Minibinder design against RecX

The site on RecX, a regulatory protein from Gammaproteobacteria, posed a problem of mixed chemistry. A largely helical surface placed leucine, methionine and alanine side chains among arginines and glutamates, so a binder had to cover nonpolar patches while accommodating both signs of charge. All structures and binding effects described here were computed and would need to be confirmed by experiment.

Target sequence: MTERDESSEPTMGEVRLTAMNLLARREHARDELRTKLLKRFGSEGERVKTVDQALARLEEQGLQSDERFTEAFVTARERQGKGPLRIAQELRQKGVSDSLVSLYLDEGDERWWDLANEVRRKRFGDAPVEAPKEKARQARFLQYRGFSHEQVREAIANAPRHP

Starting 70-residue minibinder: MSSSSRREALREIESGFRDVVKAKREFRREVERRGGSSSKSEGQDARLKERRFERALEILSIARKEVRQQ

The two are predicted to dock like this:
């Protein structure tokens, strides 16, 4: 057979198999999976419709779930020392709805204050923090990690002082 | 689906099964090495990973069934 097989329209079965192999490796957000499938199969002609039909069926079957992706993503990023504002931004960039983000990221949860303290300690150690310049340096780092102003303030307030 | 494409698809799926089993076994050894000193966050992560392995096996089983029926 000639190179024409590369230009033939993919079947639903081919798109579906590719998607299931990706999902077997890890959870995917719908938009993330869609991007990968369009990259693999192309986006011209009927390919977009076939990809979108496959995604809809995978979601109906519970094989793809933005909710499960979100839960897994939050858990993994939290263990990496990321704060809730950064995680929410990353989830929205992956196309997860605001309502689902809000369901899994309660910025008022005390665990975020605990995490901010842990991240500060791991990065800067137990050295006393009294100088305003050093407090500002640590605050910028924690804000970059995605902790709220209140979480950052409390983490620095809990830092060791001169013995 | 052609016999050649079906055999290739089934080989890929079987490789996926082996990868998941290996990853699950490695994860179980890591958990045992920690000896029950896990935090609440580590416990939640472990539950999610166990569910993840179970779902991966389920997905591969469905994929295999569908390929065999084509």
């Amino acid at each position: 057979m000639t190179e024409r097989d590369e230009s033939s329209e993919p079947t639903m079965g081919e798109v579906r198999l590719t998607a299931m192999n990706l999902l077997a490796r890890r959870e995917h957000a719908r938009d993330e999976l869609r991007t990968k499938l369009l990259k693999r199969f192309g986006s011209e002609g009927e390919r977009v419709k076939t990809v979108d039909q496959a995604l809809a069926r995978l979601e109906e079957q519970g094989l793809q779930s933005d909710e499960r992706f979100t839960e897994a993503f939050v858990t993994a990023r939290e263990r990496q020392g990321k704060g809730p504002l950064r995680i929410a931004q990353e989830l929205r960039q992956k196309g997860v709805s605001d309502s689902l983000v809000s369901l899994y990221l309660d910025e008022g949860d005390e665990r975020w204050w605990d995490l901010a303290n842990e991240v500060r300690r791991k990065r800067f150690g137990d050295a006393p923090v009294e100088a305003p310049k050093e407090k500002a340096r640590q605050a910028r780092f924690l804000q970059y990690r995605g902790f709220s102003h209140e979480q950052v303030r409390e983490a620095i307030a809990n830092a060791p002082r001169h013995p | 689906m052609s016999s050649s494409s079906r055999r290739e698809a089934l080989r890929e799926i079987e490789s996926g099964f082996r990868d998941v089993v290996k990853a699950k076994r490695e994860f179980r050894r890591e958990v045992e090495r920690r000896g029950g000193s896990s935090s609440k966050s580590e416990g939640q992560d472990a539950r999610l990973k166990e569910r993840r392995f179970e779902r991966a096996l389920e997905i591969l089983s469905i994929a295999r069934k569908e390929v065999r029926q084509q």

The binder's second helix supplied most of the contacts, running from target Arg79 past Ala24 and Met20 to Arg16, while its first helix reached Leu17 and Asn21. Each candidate was made from, and compared with, the baseline, meaning the best design up to that point. Substitutions always refer to the binder.

The first candidate, Gln44→Asp + Glu66→Gln, changed a glutamine that grazed target Glu71 and Thr75 and a glutamate that formed a salt bridge with Arg16. It was predicted to bind much worse. Asp44 made no lasting contact, and Gln66 hydrogen-bonded to the target's Gly13 backbone, probably a poor exchange for the ion pair.

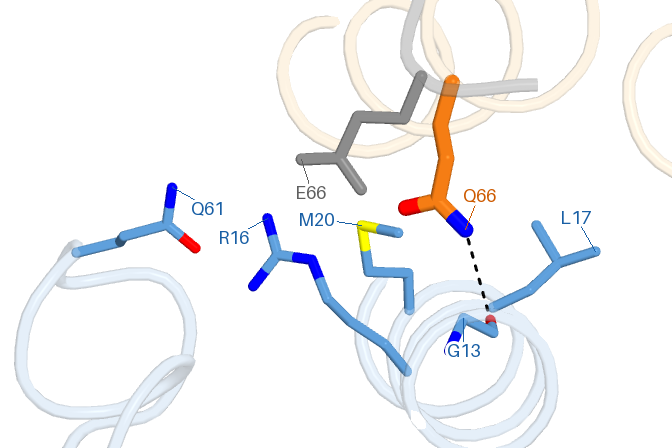
Glu66→Gln near target Gly13 and Arg16, with the old side chain gray, the new one orange and target residues blue. These views use one predicted model apiece and draw its polar contacts as dashes; the description keeps to bonds found in a majority of the models.

Leu48→Ala + Arg52→Trp replaced a leucine resting on target Glu71 and Thr75 and an arginine that hydrogen-bonded to the Leu23 and Ala24 backbone and lay against Arg26. Predicted binding was far worse. Trp52 lay along target Arg25, Arg26 and Glu27 without those bonds, while Ala48 lost contact, apparently too short to reach.

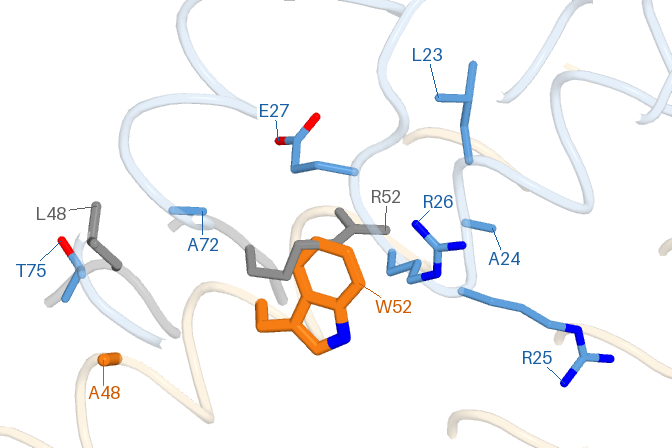
Leu48→Ala + Arg52→Trp with target Leu23 through Glu27, Ala72 and Thr75.

Arg52→Gln + Glu66→Lys altered both the backbone-bonding arginine and the partner of target Arg16. This candidate was predicted to bind far worse and yielded no reliable complex. A lysine facing Arg16 could have turned attraction into repulsion.

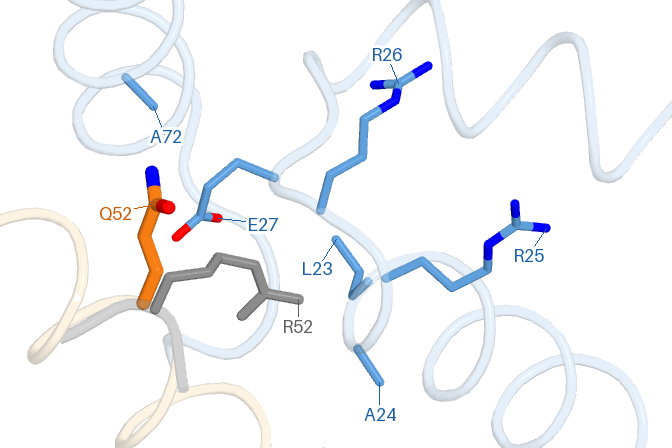
Arg52→Gln beside target Leu23 through Glu27.

In Ala9→Trp + Leu60→Glu, the old alanine had brushed target Leu17 and the leucine had covered Ala24. The prediction was for much worse binding. Trp9 packed against Glu14 and Leu17 and hydrogen-bonded to Thr18, but neighboring contacts rearranged and Glu60 found no partner. A carboxylate may have suited the nonpolar Ala24 patch poorly.

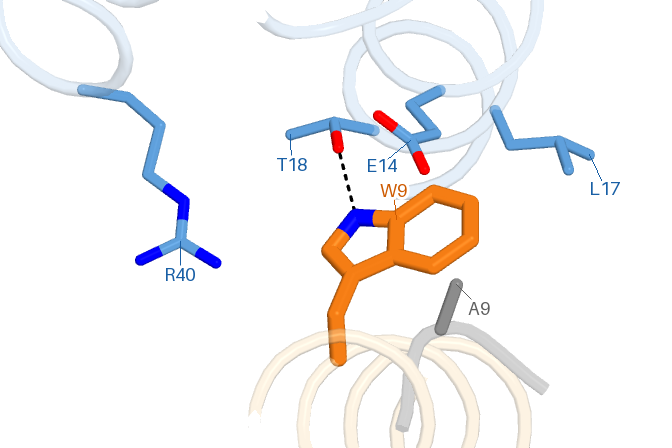
Ala9→Trp near target Glu14, Leu17 and Thr18, with the old binder overlaid on the new pose.

Ser41→Asp + Glu66→Asp changed a serine at the fringe of target Arg79 and shortened the acid paired with Arg16. It was predicted to bind worse. Asp41 made no stable contact, and Asp66 kept the salt bridge but lost its packing on Arg16. Retaining the charge perhaps limited the damage.

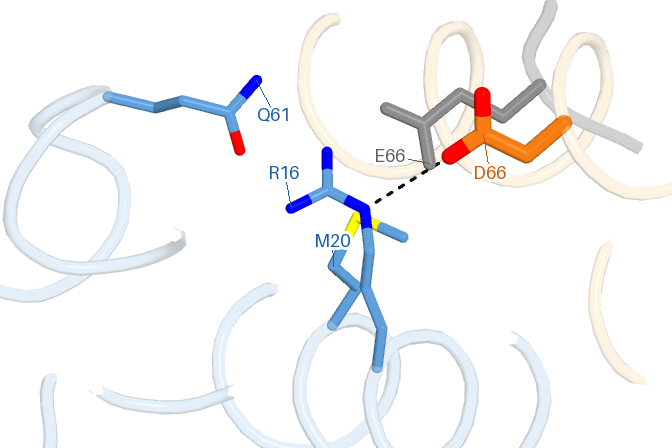
Glu66→Asp facing target Arg16.

Ile13→Lys + Gln70→Thr replaced an isoleucine lying on target Leu17 and a terminal glutamine that skimmed Gly13. Much worse binding was predicted. Lys13 hydrogen-bonded to Asn21 instead, Thr70 lost contact, and binder Leu48 slipped off Glu71. Placing a charge beside the nonpolar Leu17 may have contributed.

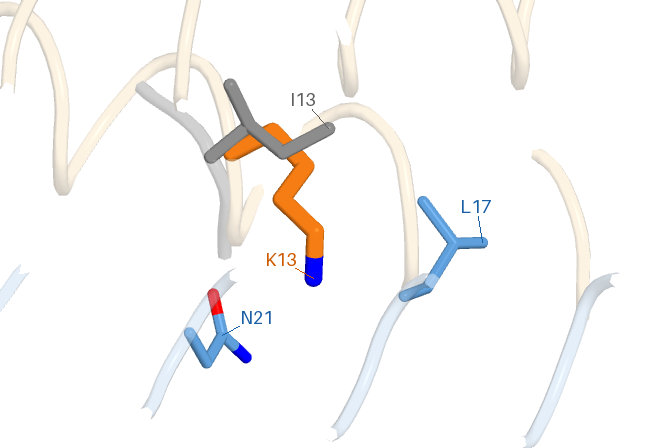
Ile13→Lys with target Leu17 and Asn21.

Asp45→His + Arg52→Ala removed an aspartate that touched target Thr75 and paired with Arg79, along with the arginine bonded to the Leu23 and Ala24 backbone. Predicted binding was about the same, and the baseline stayed. His45 still packed on Arg79, whereas Ala52 held no contact. Either these polar interactions were worth less than they appeared, or the two substitutions offset each other.

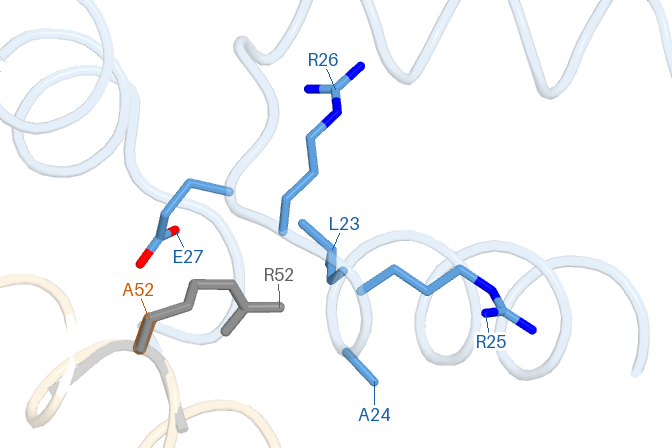
Arg52→Ala beside target Leu23 through Glu27.

Leu48→Phe + Leu60→Phe enlarged the leucines on target Glu71 and Thr75 and on Ala24, respectively. The pair was predicted to bind worse. Phe48 moved to Ala72 and Phe60 stayed on Ala24, while binder Val67 lost target Leu17. The rings may have shifted the helix.

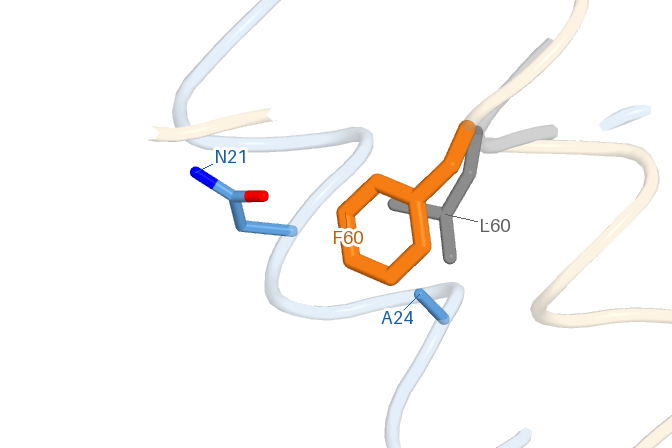
Leu60→Phe near target Asn21 and Ala24.

Leu48→Tyr + Val67→Glu changed the leucine on target Glu71 and Thr75 and the valine on Leu17. The candidate was predicted to bind far worse, with no dependable placement. Extra bulk at one site and a charge against leucine at the other were both plausible causes.

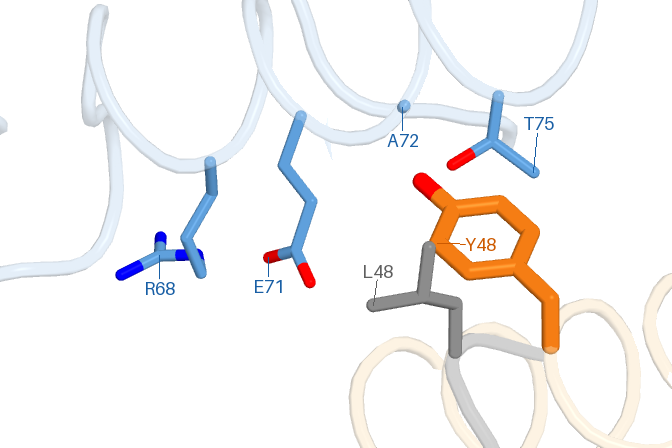
Leu48→Tyr near target Glu71, Ala72 and Thr75.

With Ile13→Ser + Glu66→Trp, the residues contacting target Leu17 and Arg16 were exchanged. Binding was again predicted to be much worse. Ser13 only grazed Leu17 and Asn21, and Trp66 settled on Gly13, which seemingly did not make up for the missing salt bridge.

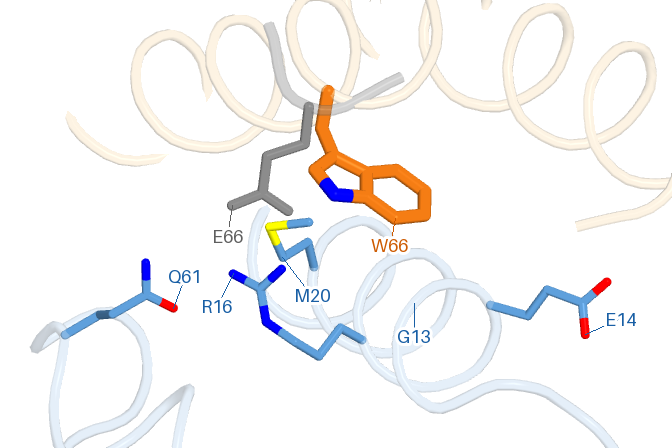
Glu66→Trp near target Gly13 and Arg16.

Arg6→Trp + Ala56→Val replaced a first-helix arginine with no consistent target contact and an alanine sitting on target Ala24. This candidate was predicted to bind better and became the baseline. Trp6 spread across Gly13, Glu14 and Leu17, and Val56 remained on Ala24. Binder Met1 also engaged Glu14 and Leu17, while Glu12 and Ile13 let go of the target. Added nonpolar coverage probably helped, though neither substitution was tested alone.

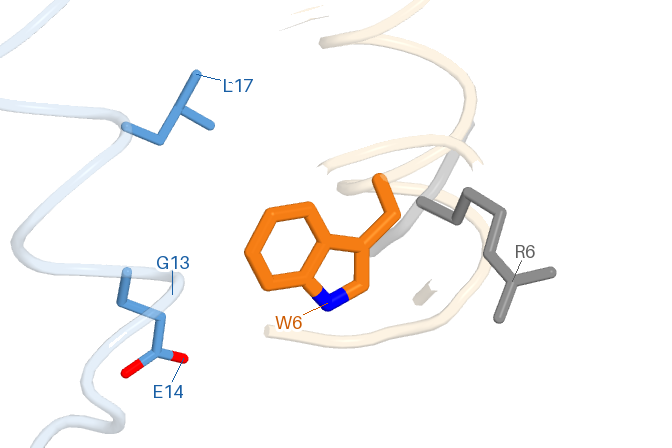
Arg6→Trp with target Gly13, Glu14 and Leu17.

Trp6→Arg + Ile59→Phe withdrew the ring from target Gly13, Glu14 and Leu17 and enlarged an isoleucine nestled against Met20, Leu23 and Ala24. It was predicted to bind far worse, and no credible complex emerged. Since earlier designs had docked with Arg6, crowding by Phe59 was a reasonable suspect.

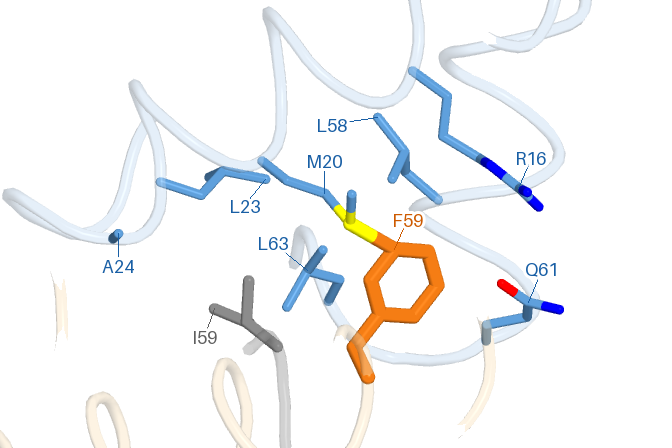
Ile59→Phe among target Met20, Leu23, Ala24 and Leu63.

Arg51→His + Arg52→Thr removed two arginines that, in this baseline, formed salt bridges with target Glu71 and Glu27 respectively, Arg52 also keeping its backbone bonds. Predicted binding became far worse, and the placement was uncertain. Losing both ion pairs may have mattered, given that Ala52 had been tolerated in a design retaining Arg51.

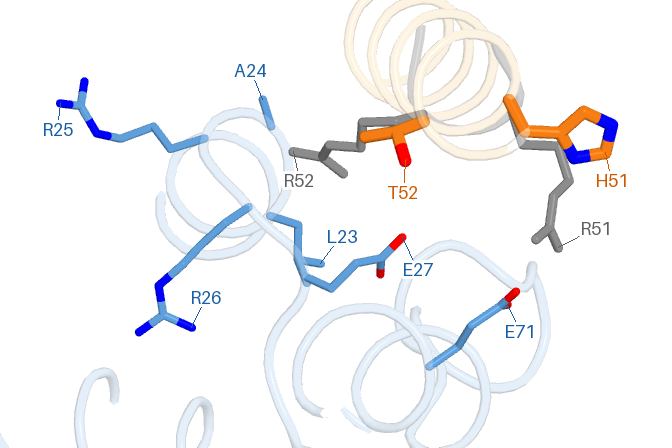
Arg51→His + Arg52→Thr with target Leu23 through Glu27 and Glu71.

Trp6→His + Ile59→Lys shrank the ring over target Leu17 and put a charge in place of the isoleucine on Met20, Leu23 and Ala24. The result was predicted to bind much worse, without a trustworthy pose. Burying lysine in that nonpolar patch would likely have been costly.

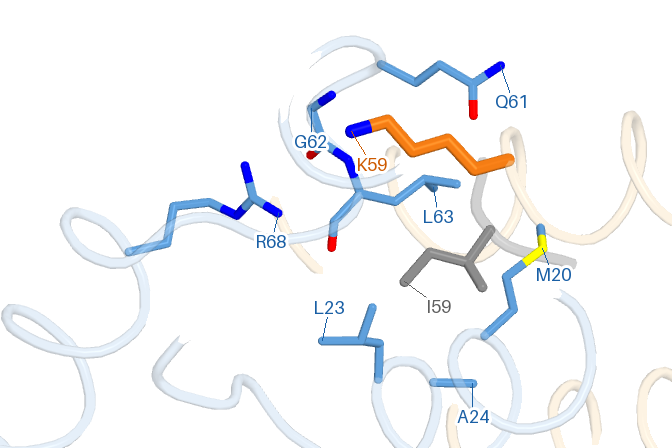
Ile59→Lys near target Met20, Leu23, Ala24 and Arg68.

Asp45→Phe + Glu66→Arg replaced the acids paired with target Arg79 and Arg16. Far worse binding was predicted, and the binder found no convincing position. Neither new residue could keep its salt bridge, and Arg66 would probably have been repelled by Arg16.

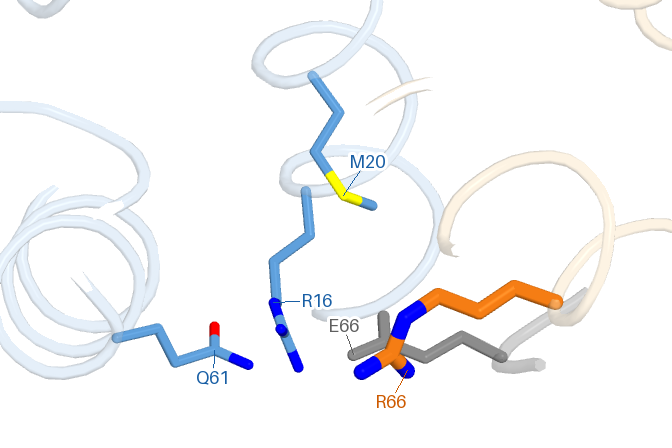
Glu66→Arg near target Arg16 and Met20.

Leu48→Tyr + Ala63→Ile added bulk where leucine met target Glu71 and Thr75 and alanine met Met20. This was predicted to bind much worse. Tyr48 moved to Ala72, as phenylalanine had, and Ile63 stayed on Met20. Binder Glu58 and Val67 lost target Leu63 and Leu17, suggesting that the larger residues displaced the helix.

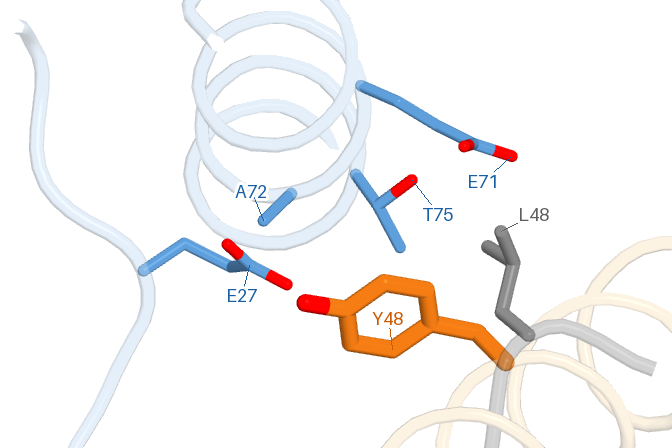
Leu48→Tyr with target Glu71, Ala72 and Thr75.

Arg55→Ile + Ile59→Val changed an arginine pressed against the like-charged target Arg68 and trimmed the isoleucine on Met20, Leu23 and Ala24. The candidate was predicted to bind better and was carried forward. Ile55 kept the packing on Arg68 without the charge, Val59 contacted Met20 and Leu63, and binder Arg47 gained a salt bridge with Glu71. Reduced repulsion or a closer fit may have helped, although binder Arg51 now approached Arg68.

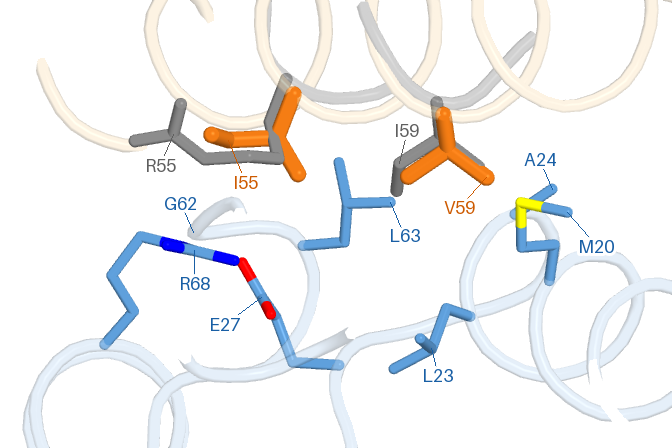
Arg55→Ile + Ile59→Val with target Met20, Leu23, Ala24, Leu63 and Arg68.

That candidate was the best overall, carrying Arg6→Trp + Arg55→Ile + Ala56→Val + Ile59→Val. It had a confidently modelled interface and was predicted to bind better than the starting design.

Final sequence: MSSSSWREALREIESGFRDVVKAKREFRREVERRGGSSSKSEGQDARLKERRFEIVLEVLSIARKEVRQQ

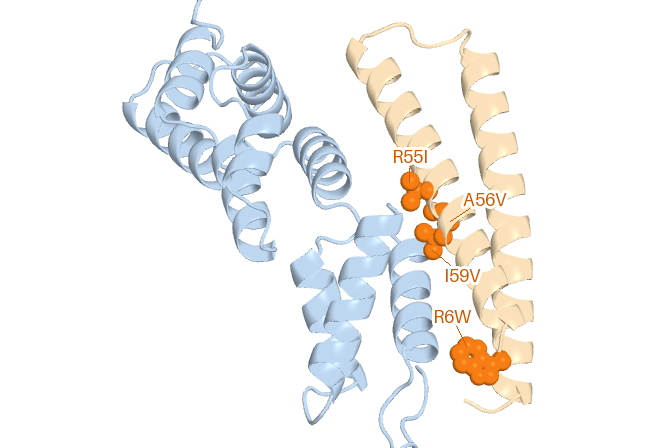
The final complex, with the target pale blue, the binder pale orange and side chains that differ from the start as orange spheres.

Taken together, the predictions favored compact nonpolar side chains along the binder's second helix: Ile55 on target Arg68, Val56 on Ala24, Val59, Ile62 and Ala63 around Met20 and Leu63, Val67 on Leu17, and Leu48 on Glu71 and Thr75. A large aromatic fitted at binder position 6, over target Glu14 and Leu17. Around this core they favored complementary charges, most consistently Glu66 facing target Arg16, with Arg47 and Arg51 facing Glu71. Binder Asp45 and Arg52 paired with target Arg79 and Glu27, but had been replaced together in the starting design with little predicted change.

The predictions disfavored candidates with aromatics at binder positions 48 or 59, charges against the nonpolar patches at 13, 59, 60 or 67, or any tested replacement of Glu66. Because substitutions always came in pairs, each of these preferences remained an inference.